Side-chain changes in a minibinder against an SCP-like extracellular protein

A tryptophan on one strand of the target, an SCP-like extracellular protein from Sphingomonadales, meets both a helix and a strand of this 64-residue minibinder. The effect of each change is inferred from how a model assesses the predicted interface, so structures and outcomes alike are computed, not measured.

Target sequence: MRNGRVASAALALIAALSVPSAAQEARINPFAQRLLAEHNQARDAVGVPRLAWSARLAGEAQQWAEHLAQQGRMEHSSREGRGGAGENLWAGTAGRYGADRMVGAFVAERQYFRNGMFPRVSTTGNWSDVGHYTQVVWRETQEVGCAVARGEQWDFLVCRYWPAGNTYDRAVF

Starting binder: MTKEESKKAQKELQKLLRKIIRLPGVDIIVTMYDDDDSPYHIWVITIPYKGKVILRAMLAFPKG

Computed backbone of the complex, before any changes:
Amino acid sequence: MRNGRVASAALALIAALSVPSAAQEARINPFAQRLLAEHNQARDAVGVPRLAWSARLAGEAQQWAEHLAQQGRMEHSSREGRGGAGENLWAGTAGRYGADRMVGAFVAERQYFRNGMFPRVSTTGNWSDVGHYTQVVWRETQEVGCAVARGEQWDFLVCRYWPAGNTYDRAVF
Amino acid sequence: MTKEESKKAQKELQKLLRKIIRLPGVDIIVTMYDDDDSPYHIWVITIPYKGKVILRAMLAFPKG
Repeated sequence: MRNGRVASAALALIAALSVPSAAQEARINPFAQRLLAEHNQARDAVGVPRLAWSARLAGEAQQWAEHLAQQGRMEHSSREGRGGAGENLWAGTAGRYGADRMVGAFVAERQYFRNGMFPRVSTTGNWSDVGHYTQVVWRETQEVGCAVARGEQWDFLVCRYWPAGNTYDRAVF
Repeated sequence: MTKEESKKAQKELQKLLRKIIRLPGVDIIVTMYDDDDSPYHIWVITIPYKGKVILRAMLAFPKG
């Protein structure tokens, strides 16, 4: 009885400190915090409200990211399959990039951005130059959830947004 | 281009990228975004080298 109680208490303490639940890690882990912070830095820069992290969107993003990692191929989920949420995808050489570089790839499109009614929002005349960025800073979007999965050669980032941005004939901000 | 042709082209692009990423010293970044009102799937392929982008290509594939 004494040895079993001590062993049980020690195992519980170690598990709580070293192997948190996947749901807790998805909500508060440092990588997720950096993904959110990078989004909100871009939003602060243009004066729109910050996004809140959505554990539900992050969990759904995790499932899609794992699917991409398994097949080794980039592919948007269907609009129906994500309940109409917005979706940004990033893939890069596995192990080479952190959250700042991943979201930074979306935000770097700002250099081609001119605010206005989507899709007339690029200084180049081509909205495809800015479409990741416009979702990141979309004023009416309130929540984001992201996840990364590692395939053989690629890390895959999936970010989902609610409400979706990039809607024609709506202002970005 | 038809929806089927566009899907085949995207799959062939992925096959090529998987071969290129295996080359020693090569990094590749690919981004895609959701734009439900657009008639195109947009791929942005970026190749960085020593902290600088040396190639950025944008490809548009009709949704059908």

That tryptophan is target W154. Nearby, the binder's first strand pairs with the target's backbone at L89, A91 and T93. Each design is made from and compared with the reference, the best design so far, which at first is the starting binder.

What does D35A do in the loop after the binder's first strand? The modelled interface improves, and this design becomes the reference. Aspartate and alanine both rest against target F118 and W127. A small nonpolar group probably suits those aromatic rings better than a carboxylate, which is costly to shield from water.

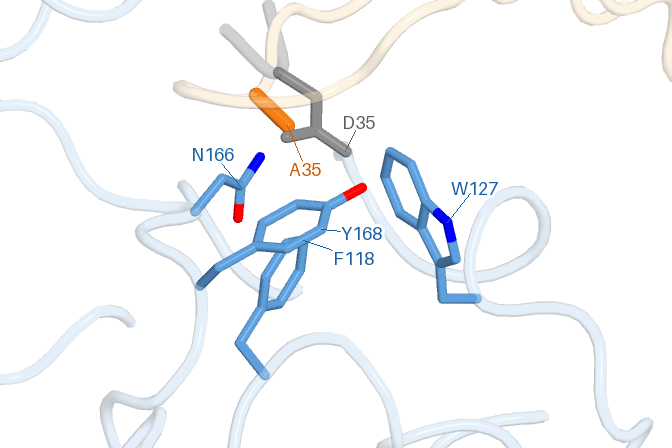
D35A beside target F118 and W127, with the old side chain gray, the new one orange and target residues blue. The close-ups each come from a single predicted structure, whose polar contacts are dashed; the text follows the consensus of the predictions, so the two can differ.

How does R56H fare on the binder's third strand? The modelled interface deteriorates, so arginine stays. It forms salt bridges with target E109 and D129 and a hydrogen bond to the D129 backbone, whereas histidine makes no lasting contact. Being shorter and mostly uncharged, histidine seems poorly equipped for this acidic patch.

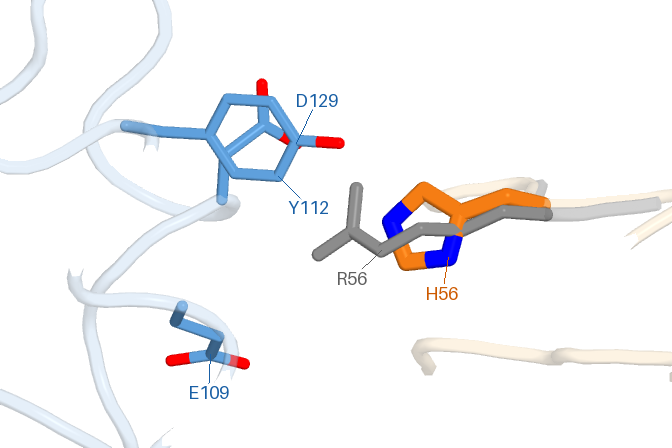
R56H with target E109, Y112 and D129.

What follows from M58T on the same strand? This change improves the modelled interface and is carried forward. Like methionine, threonine lies against target S128, but it also hydrogen-bonds to target D129. Its hydroxyl plausibly makes it the better partner for this polar surface.

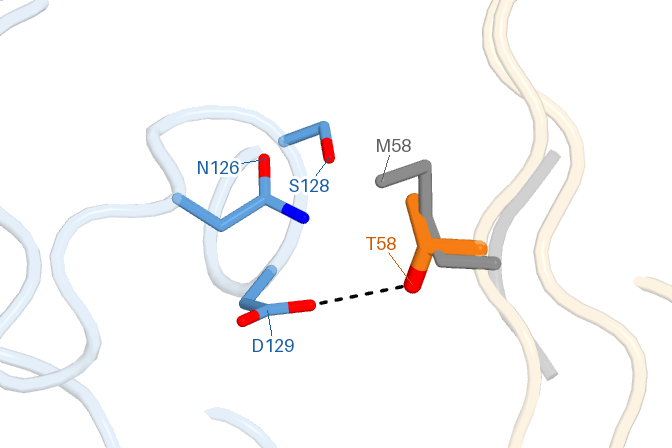
M58T near target N126, S128 and D129.

What happens with Y33P, just past the binder's first strand? The modelled interface improves, and proline joins the reference. It keeps tyrosine's contacts with target G131 and H132 and the backbone hydrogen bond to target H76, and it touches target W127. Hydrogen bonds to target S128 and H132 are lost, so the contacts alone do not explain the gain. Proline's restricted backbone may favor a loop shape that fits here.

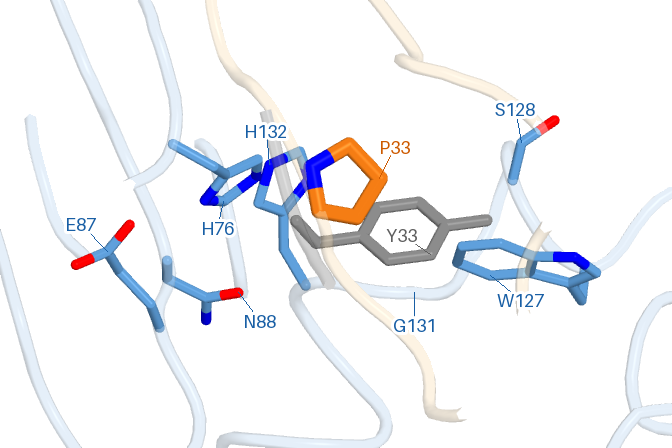
Y33P among target H76, W127, S128, G131 and H132.

And M32N, at the end of the first strand? The modelled interface deteriorates sharply, and methionine is retained. Asparagine preserves the backbone hydrogen bonds and still meets target H76 and L89, but the contact with target M74 disappears. This suggests that strand pairing is not enough, and that the position needs a long nonpolar side chain between target M74 and L89.

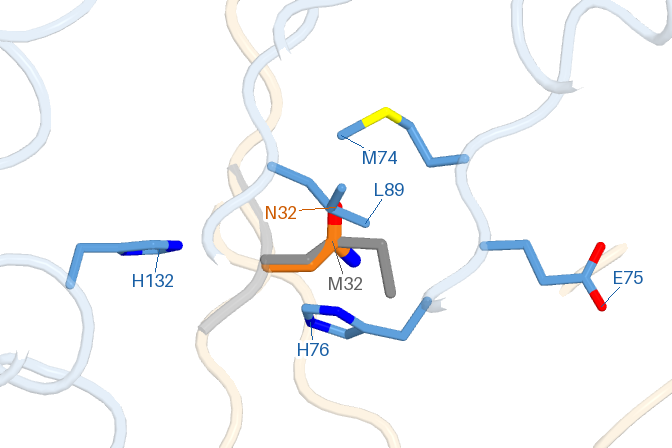
M32N with target M74, H76, L89 and H132.

Where does T58Q, on the third strand, lead? The modelled interface is about the same, so threonine remains. Glutamine keeps a hydrogen bond to target D129 and adds bonds to target S128, while binder R56 loses its salt bridge with target E109. Threonine and glutamine can both bond to the aspartate, which may be why either serves.

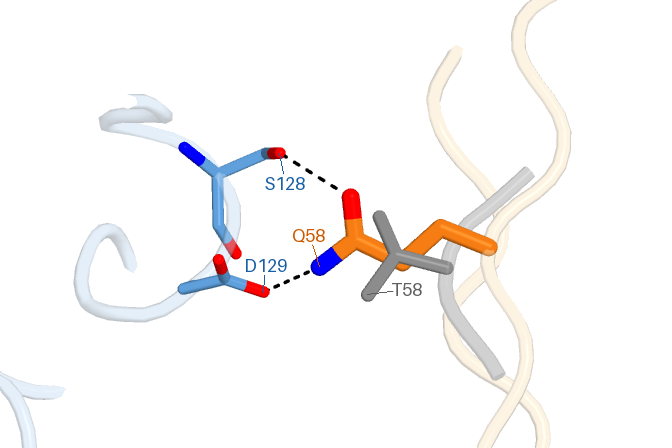
T58Q beside target S128 and D129.

What comes of D34A/D36N, which removes negative charge from the loop after the first strand? There is little difference in the modelled interface, and neither change is kept. Binder position 34 gives up salt bridges with target R79 and R82 but gains backbone pairing with target E87. At position 36, a backbone bond to target N166 gives way to contact with target R79 and hydrogen bonds to R82 and the G84 backbone. The gains may offset the losses, though the separate effects are unknown.

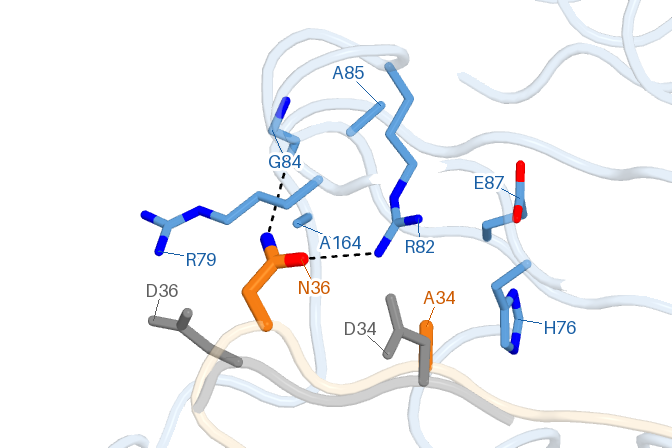
D34A/D36N with target H76, R79, R82, G84 and E87.

How does V44K play out on the binder's second strand? It improves the modelled interface and enters the reference. Valine only grazes target S128 and H132. Lysine forms a salt bridge with target E109 and hydrogen bonds to the backbone of target S128 and D129, although binder R56 loses its own bridge to E109. The likely benefit is a hydrogen-bond donor that reaches groups valine cannot engage.

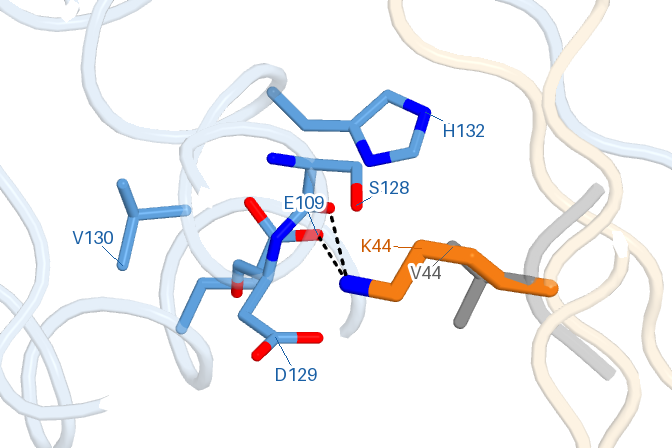
V44K near target E109, S128, D129 and H132.

What is the effect of I29T, within the first strand? Here the modelled interface deteriorates, and isoleucine stays. Both side chains sit against target W90 and Y97. Threonine is branched like isoleucine but smaller and more polar, so it probably covers those rings less well. The backbone hydrogen bond from binder P33 to target H76 is also lost.

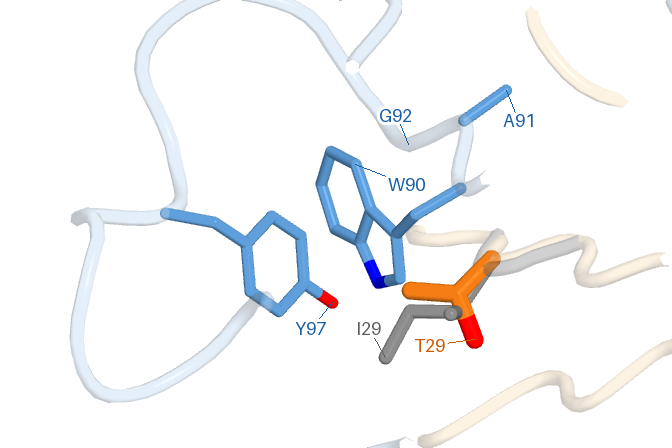
I29T beside target W90 and Y97.

What does L17F/I21L do in the binder's helix? The modelled interface holds roughly level, leaving the reference as it is. Phenylalanine at 17 touches target W154 as leucine does, and leucine at 21 keeps target Q153 and W154 while losing T93. This face of the helix appears to tolerate some reshaping when it stays hydrophobic.

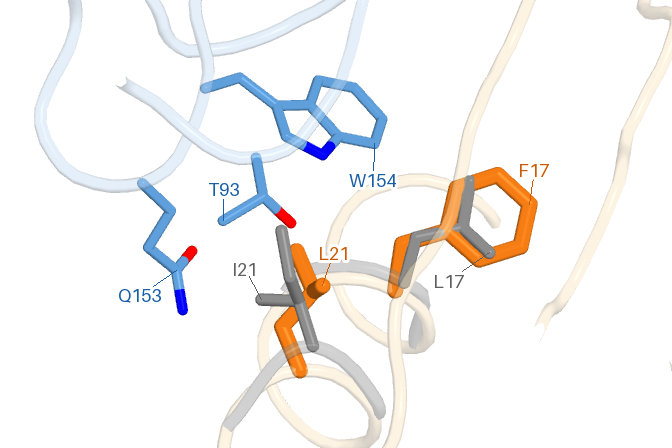
L17F/I21L with target T93, Q153 and W154.

How about D37K, a charge reversal in the loop between the first and second strands? It leaves the modelled interface essentially unchanged, and this design is set aside. Aspartate has no consistent partner, while lysine lies against target Y168, and binder D36 gains contacts with target T167 and Y168. Added contacts evidently need not bring a better prediction.

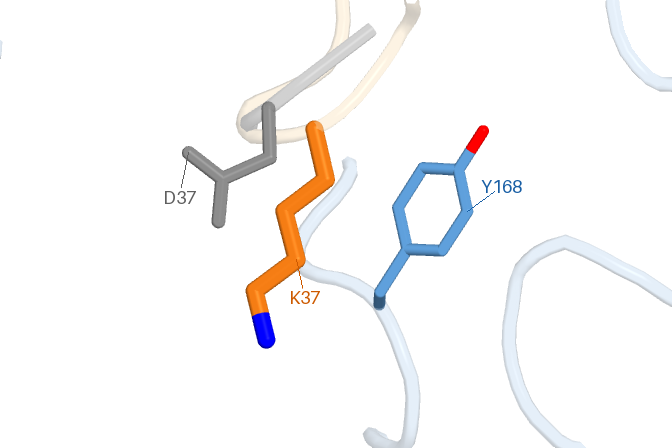
D37K beside target Y168.

What results from A60F on the third strand? The modelled interface hardly differs, so alanine stays. Phenylalanine reaches target N126 and S128, where alanine makes no regular contact. These small polar residues probably offer an aromatic ring little hydrophobic surface to bury.

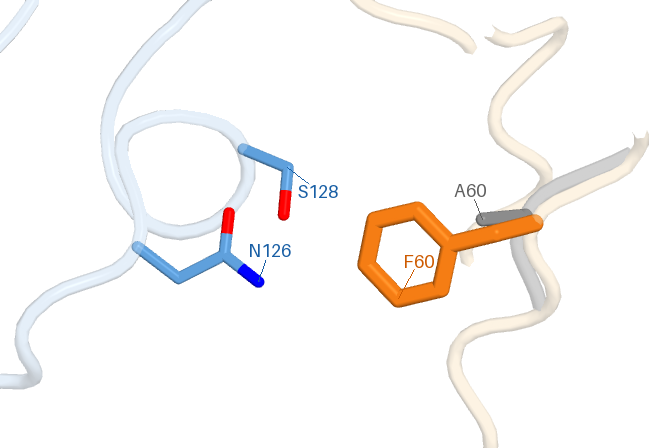
A60F near target N126 and S128.

How does L17K/I42H, spanning the helix and second strand, turn out? The modelled interface deteriorates greatly, and both changes are dropped. Lysine still meets target W154, adding contact with Q153 and a hydrogen bond to T93, while binder Q14 loses its packing against target G72 and R73. Histidine keeps isoleucine's contact with target S128 and adds W127. A charge on the helix's hydrophobic face is a plausible cause, but neither change is tested alone.

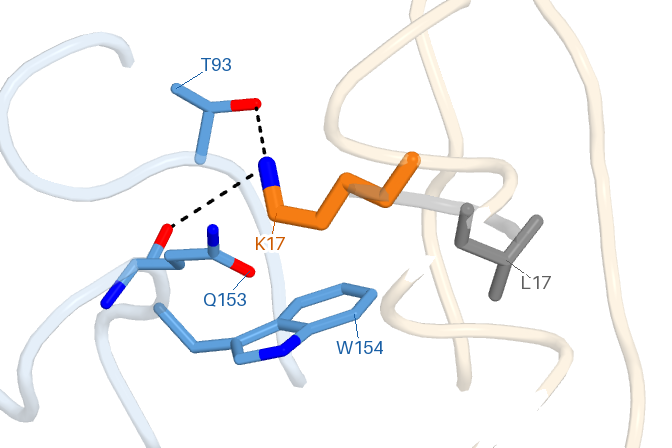
L17K with target T93, Q153 and W154, the old binder overlaid on the new pose.

What happens when a helix change accompanies the loop charge reversal, as R18N/D37K? The modelled interface improves, and both are carried forward. Arginine hydrogen-bonds to the backbone of target Q71 and G72 and, through its own backbone, to target Q153. Of these, asparagine keeps only the G72 bond, and it adds one to target W154. Lysine again lies against target Y168. Since D37K alone makes little difference to the same reference, the gain probably comes from R18N and its bond to the tryptophan, though it may depend on the pair.

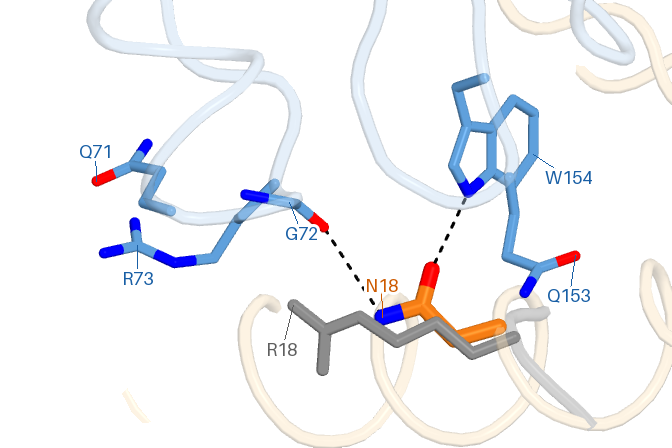
R18N among target Q71, G72, Q153 and W154.

What does V30L bring to the first strand? The modelled interface stays much as it is, and valine is retained. Both residues contact target M74 and W154 and pair with the backbone of target A91. There seems to be room for the larger side chain but no reward for it.

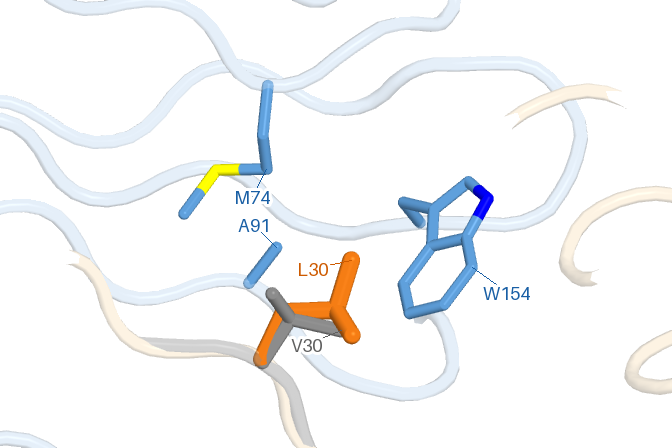
V30L with target M74, A91 and W154.

How does K44N fare on the second strand? No clear shift appears in the modelled interface, so lysine stays. Asparagine loses the salt bridge with target E109 and the bond to the D129 backbone, yet keeps the hydrogen bond to the backbone of target S128. That shared bond may explain lysine's advantage over valine better than its charge does.

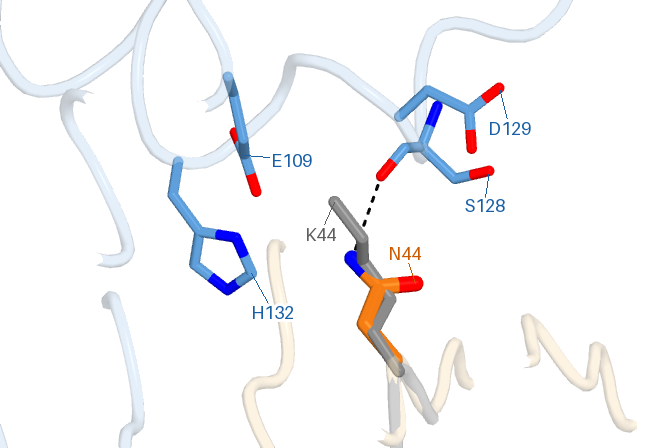
K44N near target E109, S128 and D129.

The best design overall carries R18N/Y33P/D35A/D37K/V44K/M58T. Its modelled interface improves greatly on that of the starting binder and is predicted with confidence.

Its sequence: MTKEESKKAQKELQKLLNKIIRLPGVDIIVTMPDADKSPYHIWKITIPYKGKVILRATLAFPKG

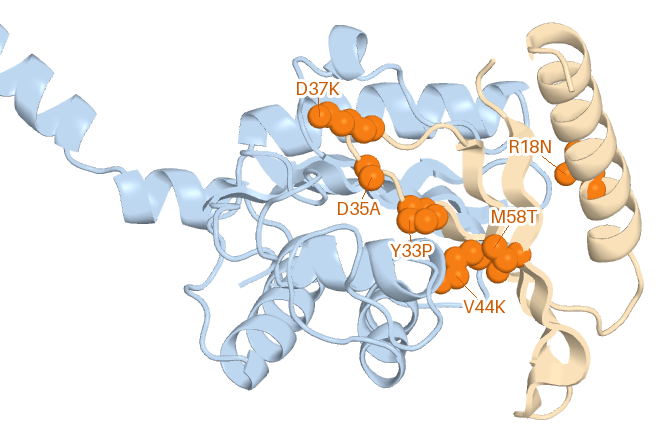
The whole final complex, with the target pale blue, the binder pale orange and side chains that differ from the start as orange spheres.

The predictions favor a binder whose first strand pairs with the target's backbone at L89, A91 and T93 and covers the neighboring surface with nonpolar side chains. That means isoleucine at binder position 29 against target W90 and Y97, valine or leucine at 30 against target M74 and W154, and especially methionine at 32 against target M74, H76 and L89. On the helix, they favor hydrophobic residues at 17 and 21 around target W154, probably helped by asparagine at 18 bonding to it.

In the binder's loop, the preference is for proline at 33 and alanine at 35, beside target W127. Toward target S128 and D129, it is for hydrogen-bond donors: lysine or asparagine at binder position 44, and threonine or glutamine at 58. Arginine is preferred to histidine at 56, although neither 56 nor 58 keeps a steady target contact in the final model.

The predictions argue against small polar residues at binder positions 29 and 32, a carboxylate at 35, and the combination L17K/I42H. They show no clear benefit from extra bulk at 30 or 60.